How can a small protein grip a helical surface where greasy side chains lie interspersed with charged and polar ones? It has to cover the nonpolar patches without stranding a charge away from water or a partner. That is the problem posed by the target here, the flagellar protein FliT from Oceanidesulfovibrio. All structures and binding effects described are model predictions, and none is an experimental finding.

Target sequence: MPSADPETLLNHALDVADRELAFLMEGQVDEAAALAEDRAQLIEGAWKAGTLQELKPLREKLVQLQSMQGRLTEEARKLHAQVRDELARSRQESRRHAGYGNSLKTTPSFTRFLSKRG

Starting minibinder, 91 residues: MKKENEEELDELEKEIKELMAENIFTAHIIKILKYLMKKEEKGISSEELEKALEEFLKELYEKFSSEDQKEIYDKYKKELEEMFEDFAKNQ

The two are predicted to dock like this:
Amino acid sequence: MPSADPETLLNHALDVADRELAFLMEGQVDEAAALAEDRAQLIEGAWKAGTLQELKPLREKLVQLQSMQGRLTEEARKLHAQVRDELARSRQESRRHAGYGNSLKTTPSFTRFLSKRG
Amino acid sequence: MKKENEEELDELEKEIKELMAENIFTAHIIKILKYLMKKEEKGISSEELEKALEEFLKELYEKFSSEDQKEIYDKYKKELEEMFEDFAKNQ
């Protein structure tokens, strides 16, 4: 493992955040989840690898990460609301259609979330 | 001087800890989304959802178990519970 100096780790976290946001906006949640974990580990690693004195000149990068984190949280909450709403619709449709005719293919928001990618 | 630098570093430490906390929570939200989207397609019982919530909360607790993180843990715990609440009802 490179003795990852804090700046290198934070630069990497910024790159990961960019890619994570792109996947979230495309609804590719599996890829975004893996990147979110990587980003969190990189930032924690920078905190553990550096002293506060070493992190002080990197404050601008921390601000950039904070800004990106806000965008990521907003997208994640939007997706959560969409999944919640689609589940509610699906349960209502099942109740109307006698509850066991799921072979009718009146589905799935899952496909819509994944196939909405450019 | 020495005292002013210490105050700057204390403020920086607070900023970094807030960033780390929010990043950890956002990562948890995305992991929950991944779980819920996969289970929406296949169906999931109320009991299975409750066990999943327990596992996600256990994981969250491990990341925020310090005494000085209790308030933020309680805040995030409530948010995670709310995320699962709508999925668990109407079973």

The binder meets FliT through its first and third helices. Each mutant is compared with the parent sequence, the best design up to that point, and mutations always refer to the binder.

What happens when E13M replaces an acid in the first helix with a flexible nonpolar chain? The mutant underperforms in silico, so the parent sequence stays. Glutamate lies against the target's W47 and L52, whereas methionine keeps only L52, and binder L19 also loses target I43. Even a charged residue can apparently supply useful packing through its carbon stem.

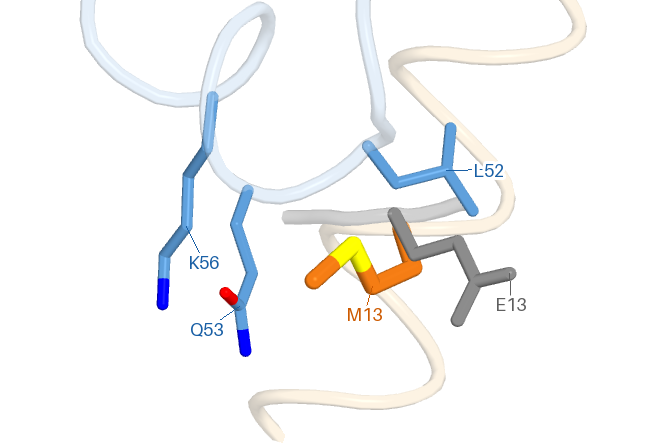
E13M near target L52, Q53 and K56, with the old binder laid onto the new pose, the old side chain gray, the new one orange and target residues blue. Each close-up shows one of several predicted models, with close polar atoms joined by dashes; some don't hold up in repeat predictions, and the text doesn't count them.

How does L9V, one turn earlier, fare? It too underperforms in silico and is dropped. Leucine touches FliT's L52 and Q53, but the shorter valine reaches only L52. Contacts elsewhere are both gained and lost, so reduced reach is a plausible, if partial, explanation.

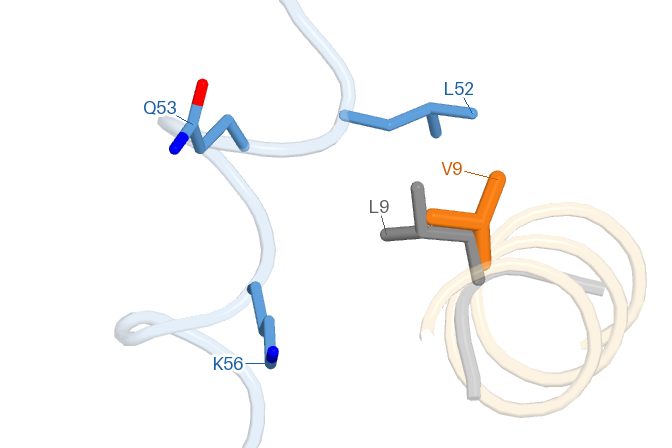
L9V beside target L52, Q53 and K56.

What about L12I+K38E, toward opposite ends of the first helix? In silico, the pair underperforms the parent sequence. Isoleucine retains the target's K56 and R59 but gives up leucine's nonpolar partners, L52 and L55. Meanwhile position 38, which had no lasting contact, now puts a negative charge near target D30. Lost packing, repulsion or both could be responsible.

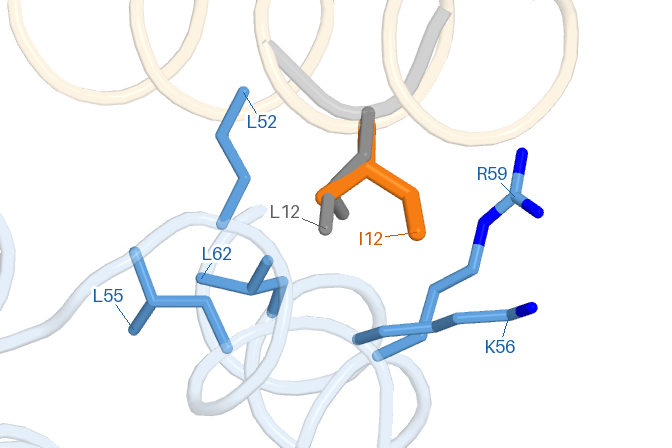
L12I among target L52, L55, K56, R59 and L62.

Does F25E, trading a ring for an acid midway along the first helix, make a difference? It does: the mutant underperforms in silico. Phenylalanine has no persistent partner on FliT, and glutamate only grazes the target's R77. Binder L12 loses target R59, and binder M83 loses its backbone hydrogen bond to target H80, but the contacts at position 25 itself do not explain the result.

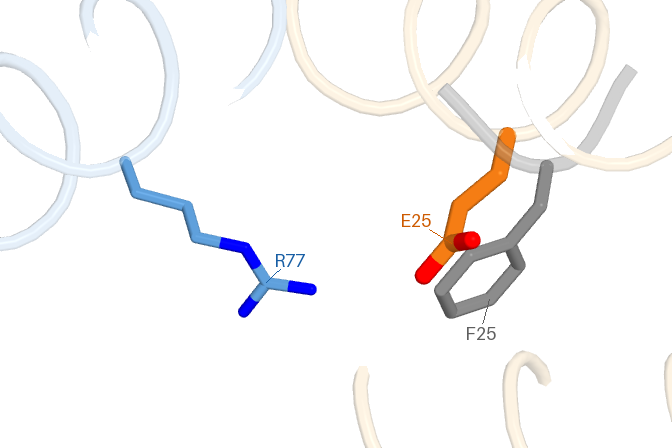
F25E with target R77.

How do the larger aromatics of L19Y+F87W, in the first and third helices, compare? They underperform in silico and are not kept. Leucine meets FliT's I43, L65 and Q66, of which tyrosine retains just Q66. Tryptophan holds the target's V83 and R84 but loses phenylalanine's contacts with H80 and L87. Both larger residues seem to fit less well, though their effects cannot be separated.

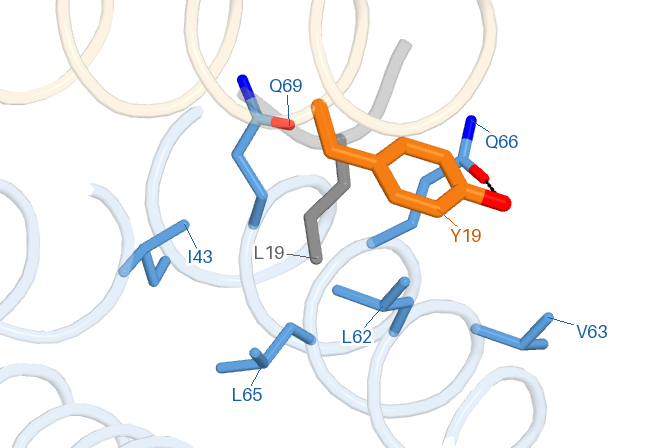
L19Y with target I43, L62, L65, Q66 and Q69.

What if N23A trims a polar side chain in the middle of the first helix to a methyl group? This mutant outperforms in silico and becomes the parent sequence. Asparagine hydrogen-bonds to the target's R39 and leans on I43 and Q69; alanine rests against A40 instead. Binder M20 now reaches target I43, binder L19 gains a backbone hydrogen bond to target Q69, and binder K31 pairs with target E37, although some other hydrogen bonds disappear. A small, helix-favoring residue probably lets its neighbors settle more comfortably.

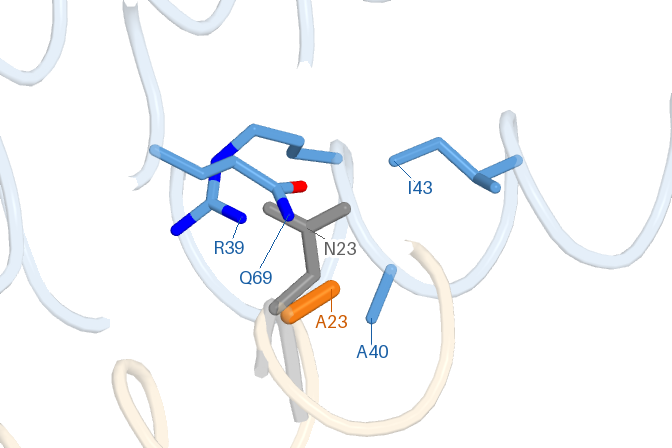
N23A facing target R39, A40, I43 and Q69.

With A23 in place, what does E13L+M37F do to the first helix? It underperforms in silico by a wide margin. Leucine keeps FliT's W47 but loses L52. Methionine spans the target's V29, V83 and F110, while the stiffer phenylalanine touches only V83. Flexibility may matter at position 37, but neither mutation is tested alone.

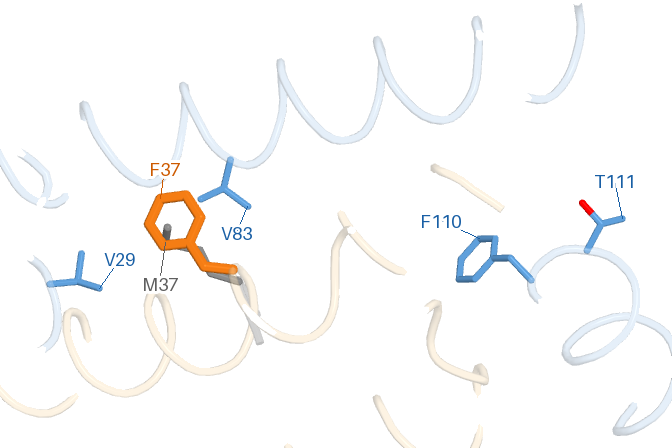
M37F near target V29, V83, F110 and T111.

What comes of placing a positive charge in the first helix with L19R? The mutant heavily underperforms in silico. Leucine nestles among the target's I43, L62, L65, Q66 and Q69. Arginine instead touches L62 and V63 and hydrogen-bonds to Q66, while the whole pose shifts and binder L9 and L12 leave target L52. Together with the tyrosine mutant, this suggests a site suited to a compact nonpolar side chain.

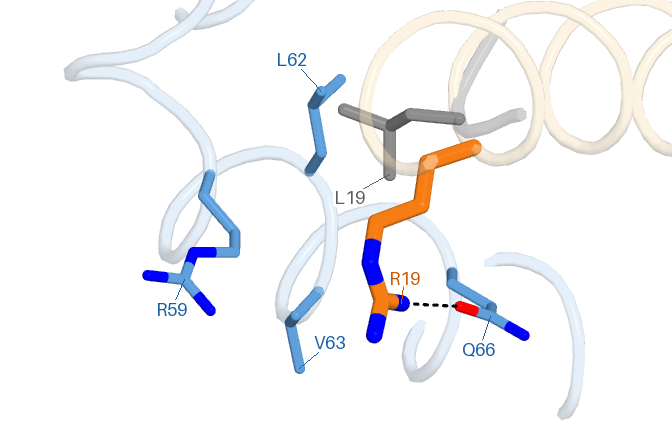
L19R with target R59, L62, V63 and Q66, the old binder overlaid on the new pose.

Does exchanging one nonpolar residue for another matter, as in L33M late in the first helix? Here it greatly underperforms in silico. Leucine sits among FliT's A76, L79, H80 and V83, but methionine keeps only H80. Binder F87 also loses target V83 and L87, so the branched leucine may help position the third helix as well.

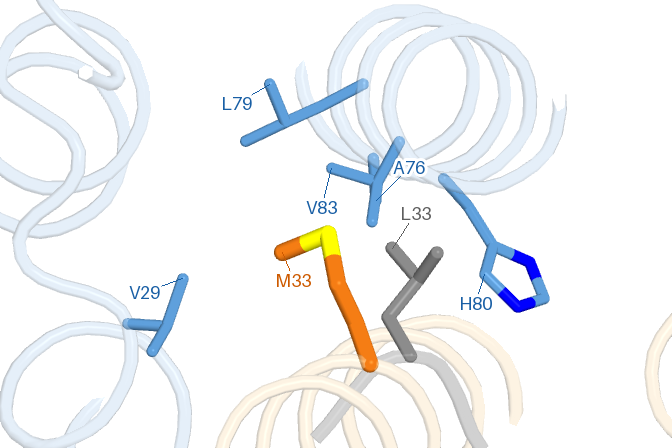
L33M amid target V29, A76, L79, H80 and V83.

And L12W+D86Q, which enlarges a first-helix residue and neutralizes a third-helix acid? The parent sequence far outperforms this mutant in silico. Tryptophan reaches the target's L62 but loses L55, as isoleucine did. Glutamine still touches target R84 but cannot form aspartate's salt bridge. Either change could account for the drop.

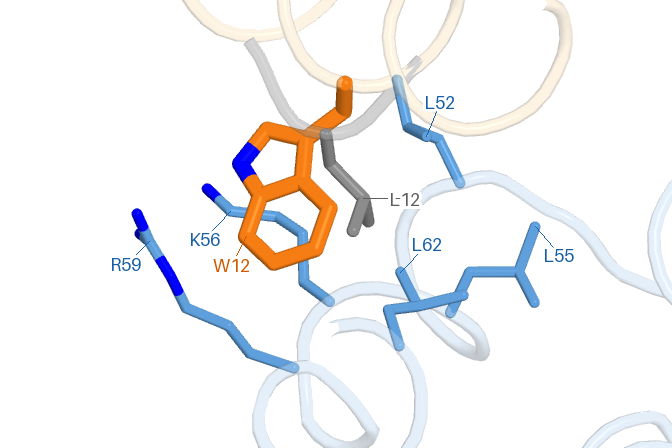
L12W among target L52, L55, K56, R59 and L62.

What follows when E22R reverses a charge in the first helix? The mutant roughly ties in silico and is not adopted. Glutamate only skims FliT's Q66 and Q69, and arginine lies more fully against them. These partners are uncharged, which may be why either sign is tolerated.

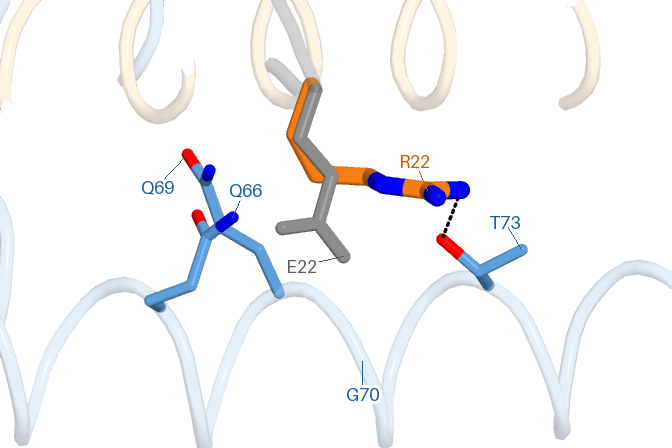
E22R alongside target Q66, Q69, G70 and T73.

How does the first helix respond when E13Y+E22M removes two acids? In silico the mutant underperforms sharply. Methionine settles against the target's Q69, while tyrosine keeps W47 and loses L52. Position 13 is the likelier cause, since no replacement tried there holds both of glutamate's partners, but this pair cannot establish that.

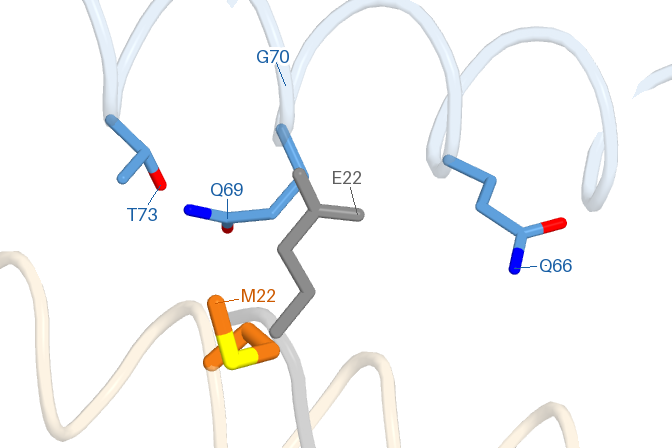
E22M alongside target Q66, Q69, G70 and T73.

What of M20F+A23D, a ring and an acid on adjacent turns of the first helix? This combination underperforms markedly in silico. Phenylalanine keeps FliT's E44 but loses methionine's contacts with I43 and W47. Aspartate forms a salt bridge with target R39 and touches A40, I43 and Q69. The new ion pair may not repay the lost packing or the cost of partly burying a charge.

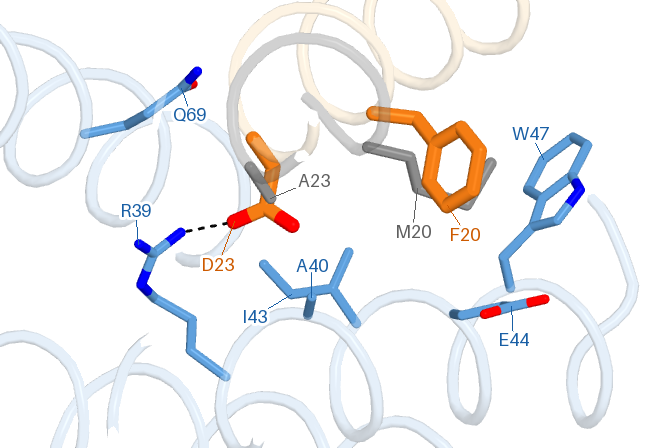
M20F+A23D with target R39, A40, I43, E44, W47 and Q69.

Where does I30L+N90M, in the first helix and at the end of the third, leave the design? It comes out about level in silico, and the parent sequence stands. Leucine meets the same target residues as isoleucine: L24, A32 and A33. Asparagine merely brushes FliT's R84 and R91, whereas methionine lies along R84, L87 and A88 and makes a backbone hydrogen bond to R91. Losses elsewhere, including contacts of binder L12 and E13 with target L52, may offset that gain.

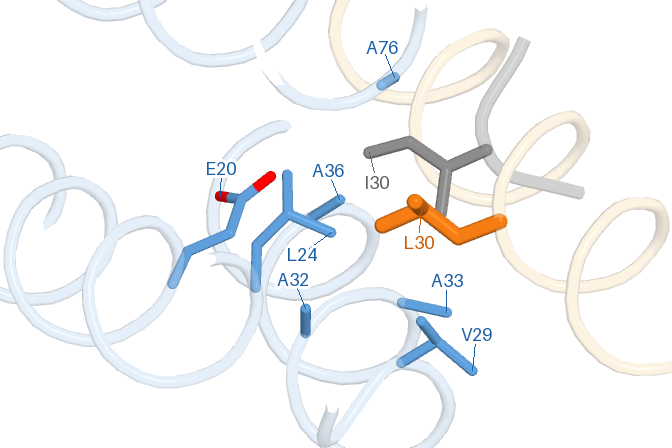
I30L surrounded by target L24, V29, A32, A33 and A36.

What if N90L+Q91L puts leucines at the end of the third helix and in the tail beyond it? The mutant outperforms the parent sequence in silico, and both mutations are carried forward. In place of asparagine's glancing contact, binder L90 covers the target's R84, L87 and A88 and forms a backbone hydrogen bond to R91. Binder position 91 keeps its own backbone bond to that arginine. The added packing is a tempting explanation, but methionine made the same contacts without a net gain, and neither leucine is tested alone.

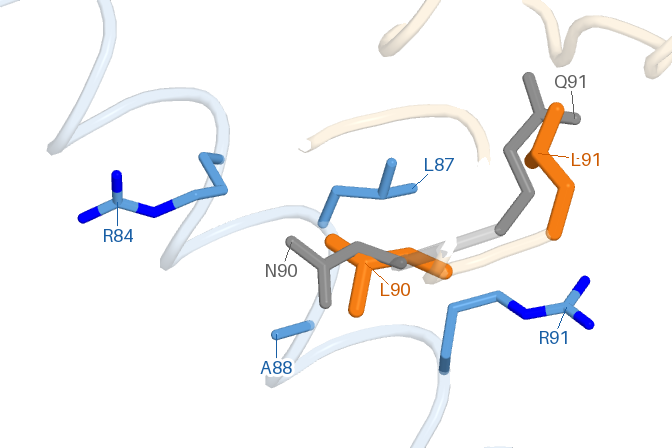
N90L+Q91L next to target R84, L87, A88 and R91.

Does E40H, near the end of the first helix, change matters? In silico it performs about the same, so glutamate stays. Histidine removes a negative charge close to FliT's E86, keeps the contact with L87 and adds V83. These seemingly favorable changes do not explain the tie; perhaps water already screens the repulsion.

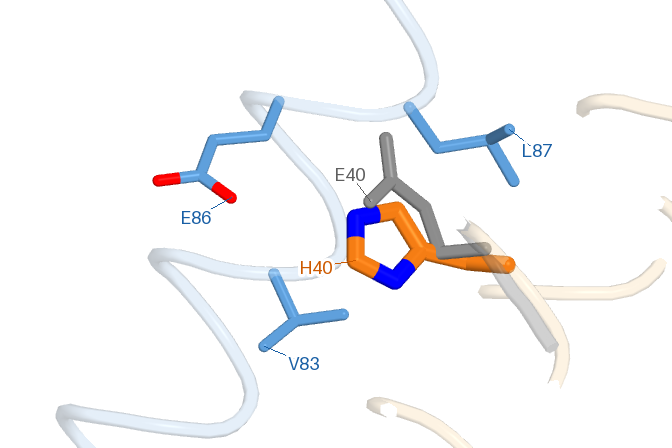
E40H near target V83, E86 and L87.

How does T26Q+D86E, lengthening polar side chains in the first and third helices, turn out? It underperforms in silico. Glutamine preserves threonine's hydrogen bond to the target's T73 but loses its contact with L72. Glutamate keeps the salt bridge to target R84 and hydrogen-bonds to H80, but lacks aspartate's packing against them. The salt bridge from binder E79 to target R77 also disappears. Extra length at either position may disturb the fit.

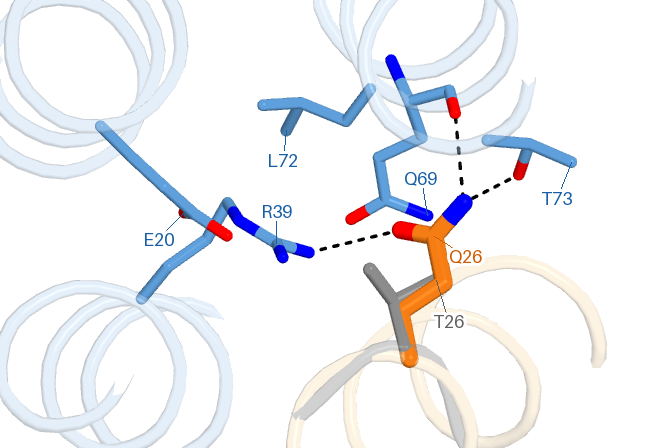
T26Q with target E20, R39, Q69, L72 and T73.

What results from L9E+K63R, an acid in the first helix and an exchange of bases in the second? The mutant underperforms in silico and is set aside. Lysine has no stable target contact, while arginine forms salt bridges with FliT's E37 and E44. However, glutamate at position 9 loses target Q53, as valine did, and binder E11 loses its salt bridge to target R59. Placing a charge against the target's nonpolar L52 may cost more than the new bridges return.

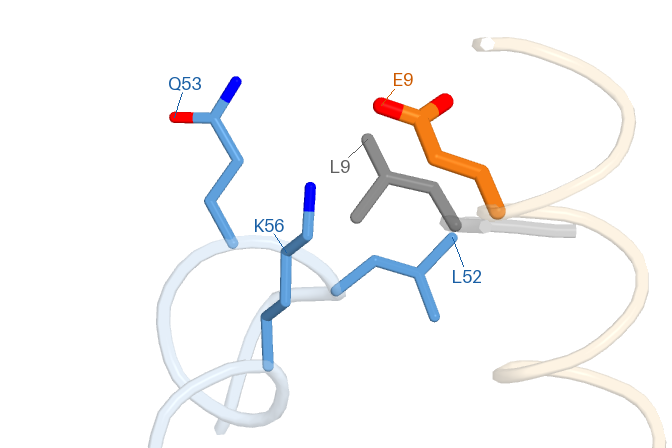
L9E beside target L52, Q53 and K56.

The best design overall is N23A+N90L+Q91L, which far outperforms the starting design in silico and has a confidently predicted interface.

Final sequence: MKKENEEELDELEKEIKELMAEAIFTAHIIKILKYLMKKEEKGISSEELEKALEEFLKELYEKFSSEDQKEIYDKYKKELEEMFEDFAKLL

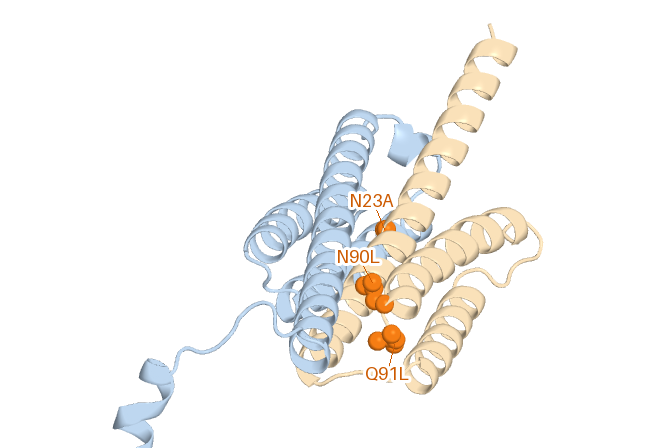
The whole final complex, with FliT pale blue, the binder pale orange and side chains that differ from the start as orange spheres.

So what does FliT want from a binder? The predictions favor a long, mostly nonpolar stripe on the first helix: leucines at 9 and 12 against target L52, I16, L19 and M20 over the patch formed by target I43, W47 and L62, isoleucine or leucine at 30, leucine at 33 and methionine at 37. Within that stripe they favor a small alanine at 23, glutamate at 13 and threonine at 26. On the third helix, binder F87 covers target H80, V83 and L87, and the leucines at 90 and 91 are favored as a pair. Binder acids at 8, 11, 15, 79 and 86 complement the target's K56, R59, R77 and R84, while positions 22 and 40 appear to allow some variation.

The predictions disfavor larger aromatics at already fitted positions and new charges at 9, 19, 23 or 25, although much of that evidence comes from paired mutations. Even conservative swaps at 9 and 33 lower predicted binding, and an added salt bridge should not be expected to make up for lost packing.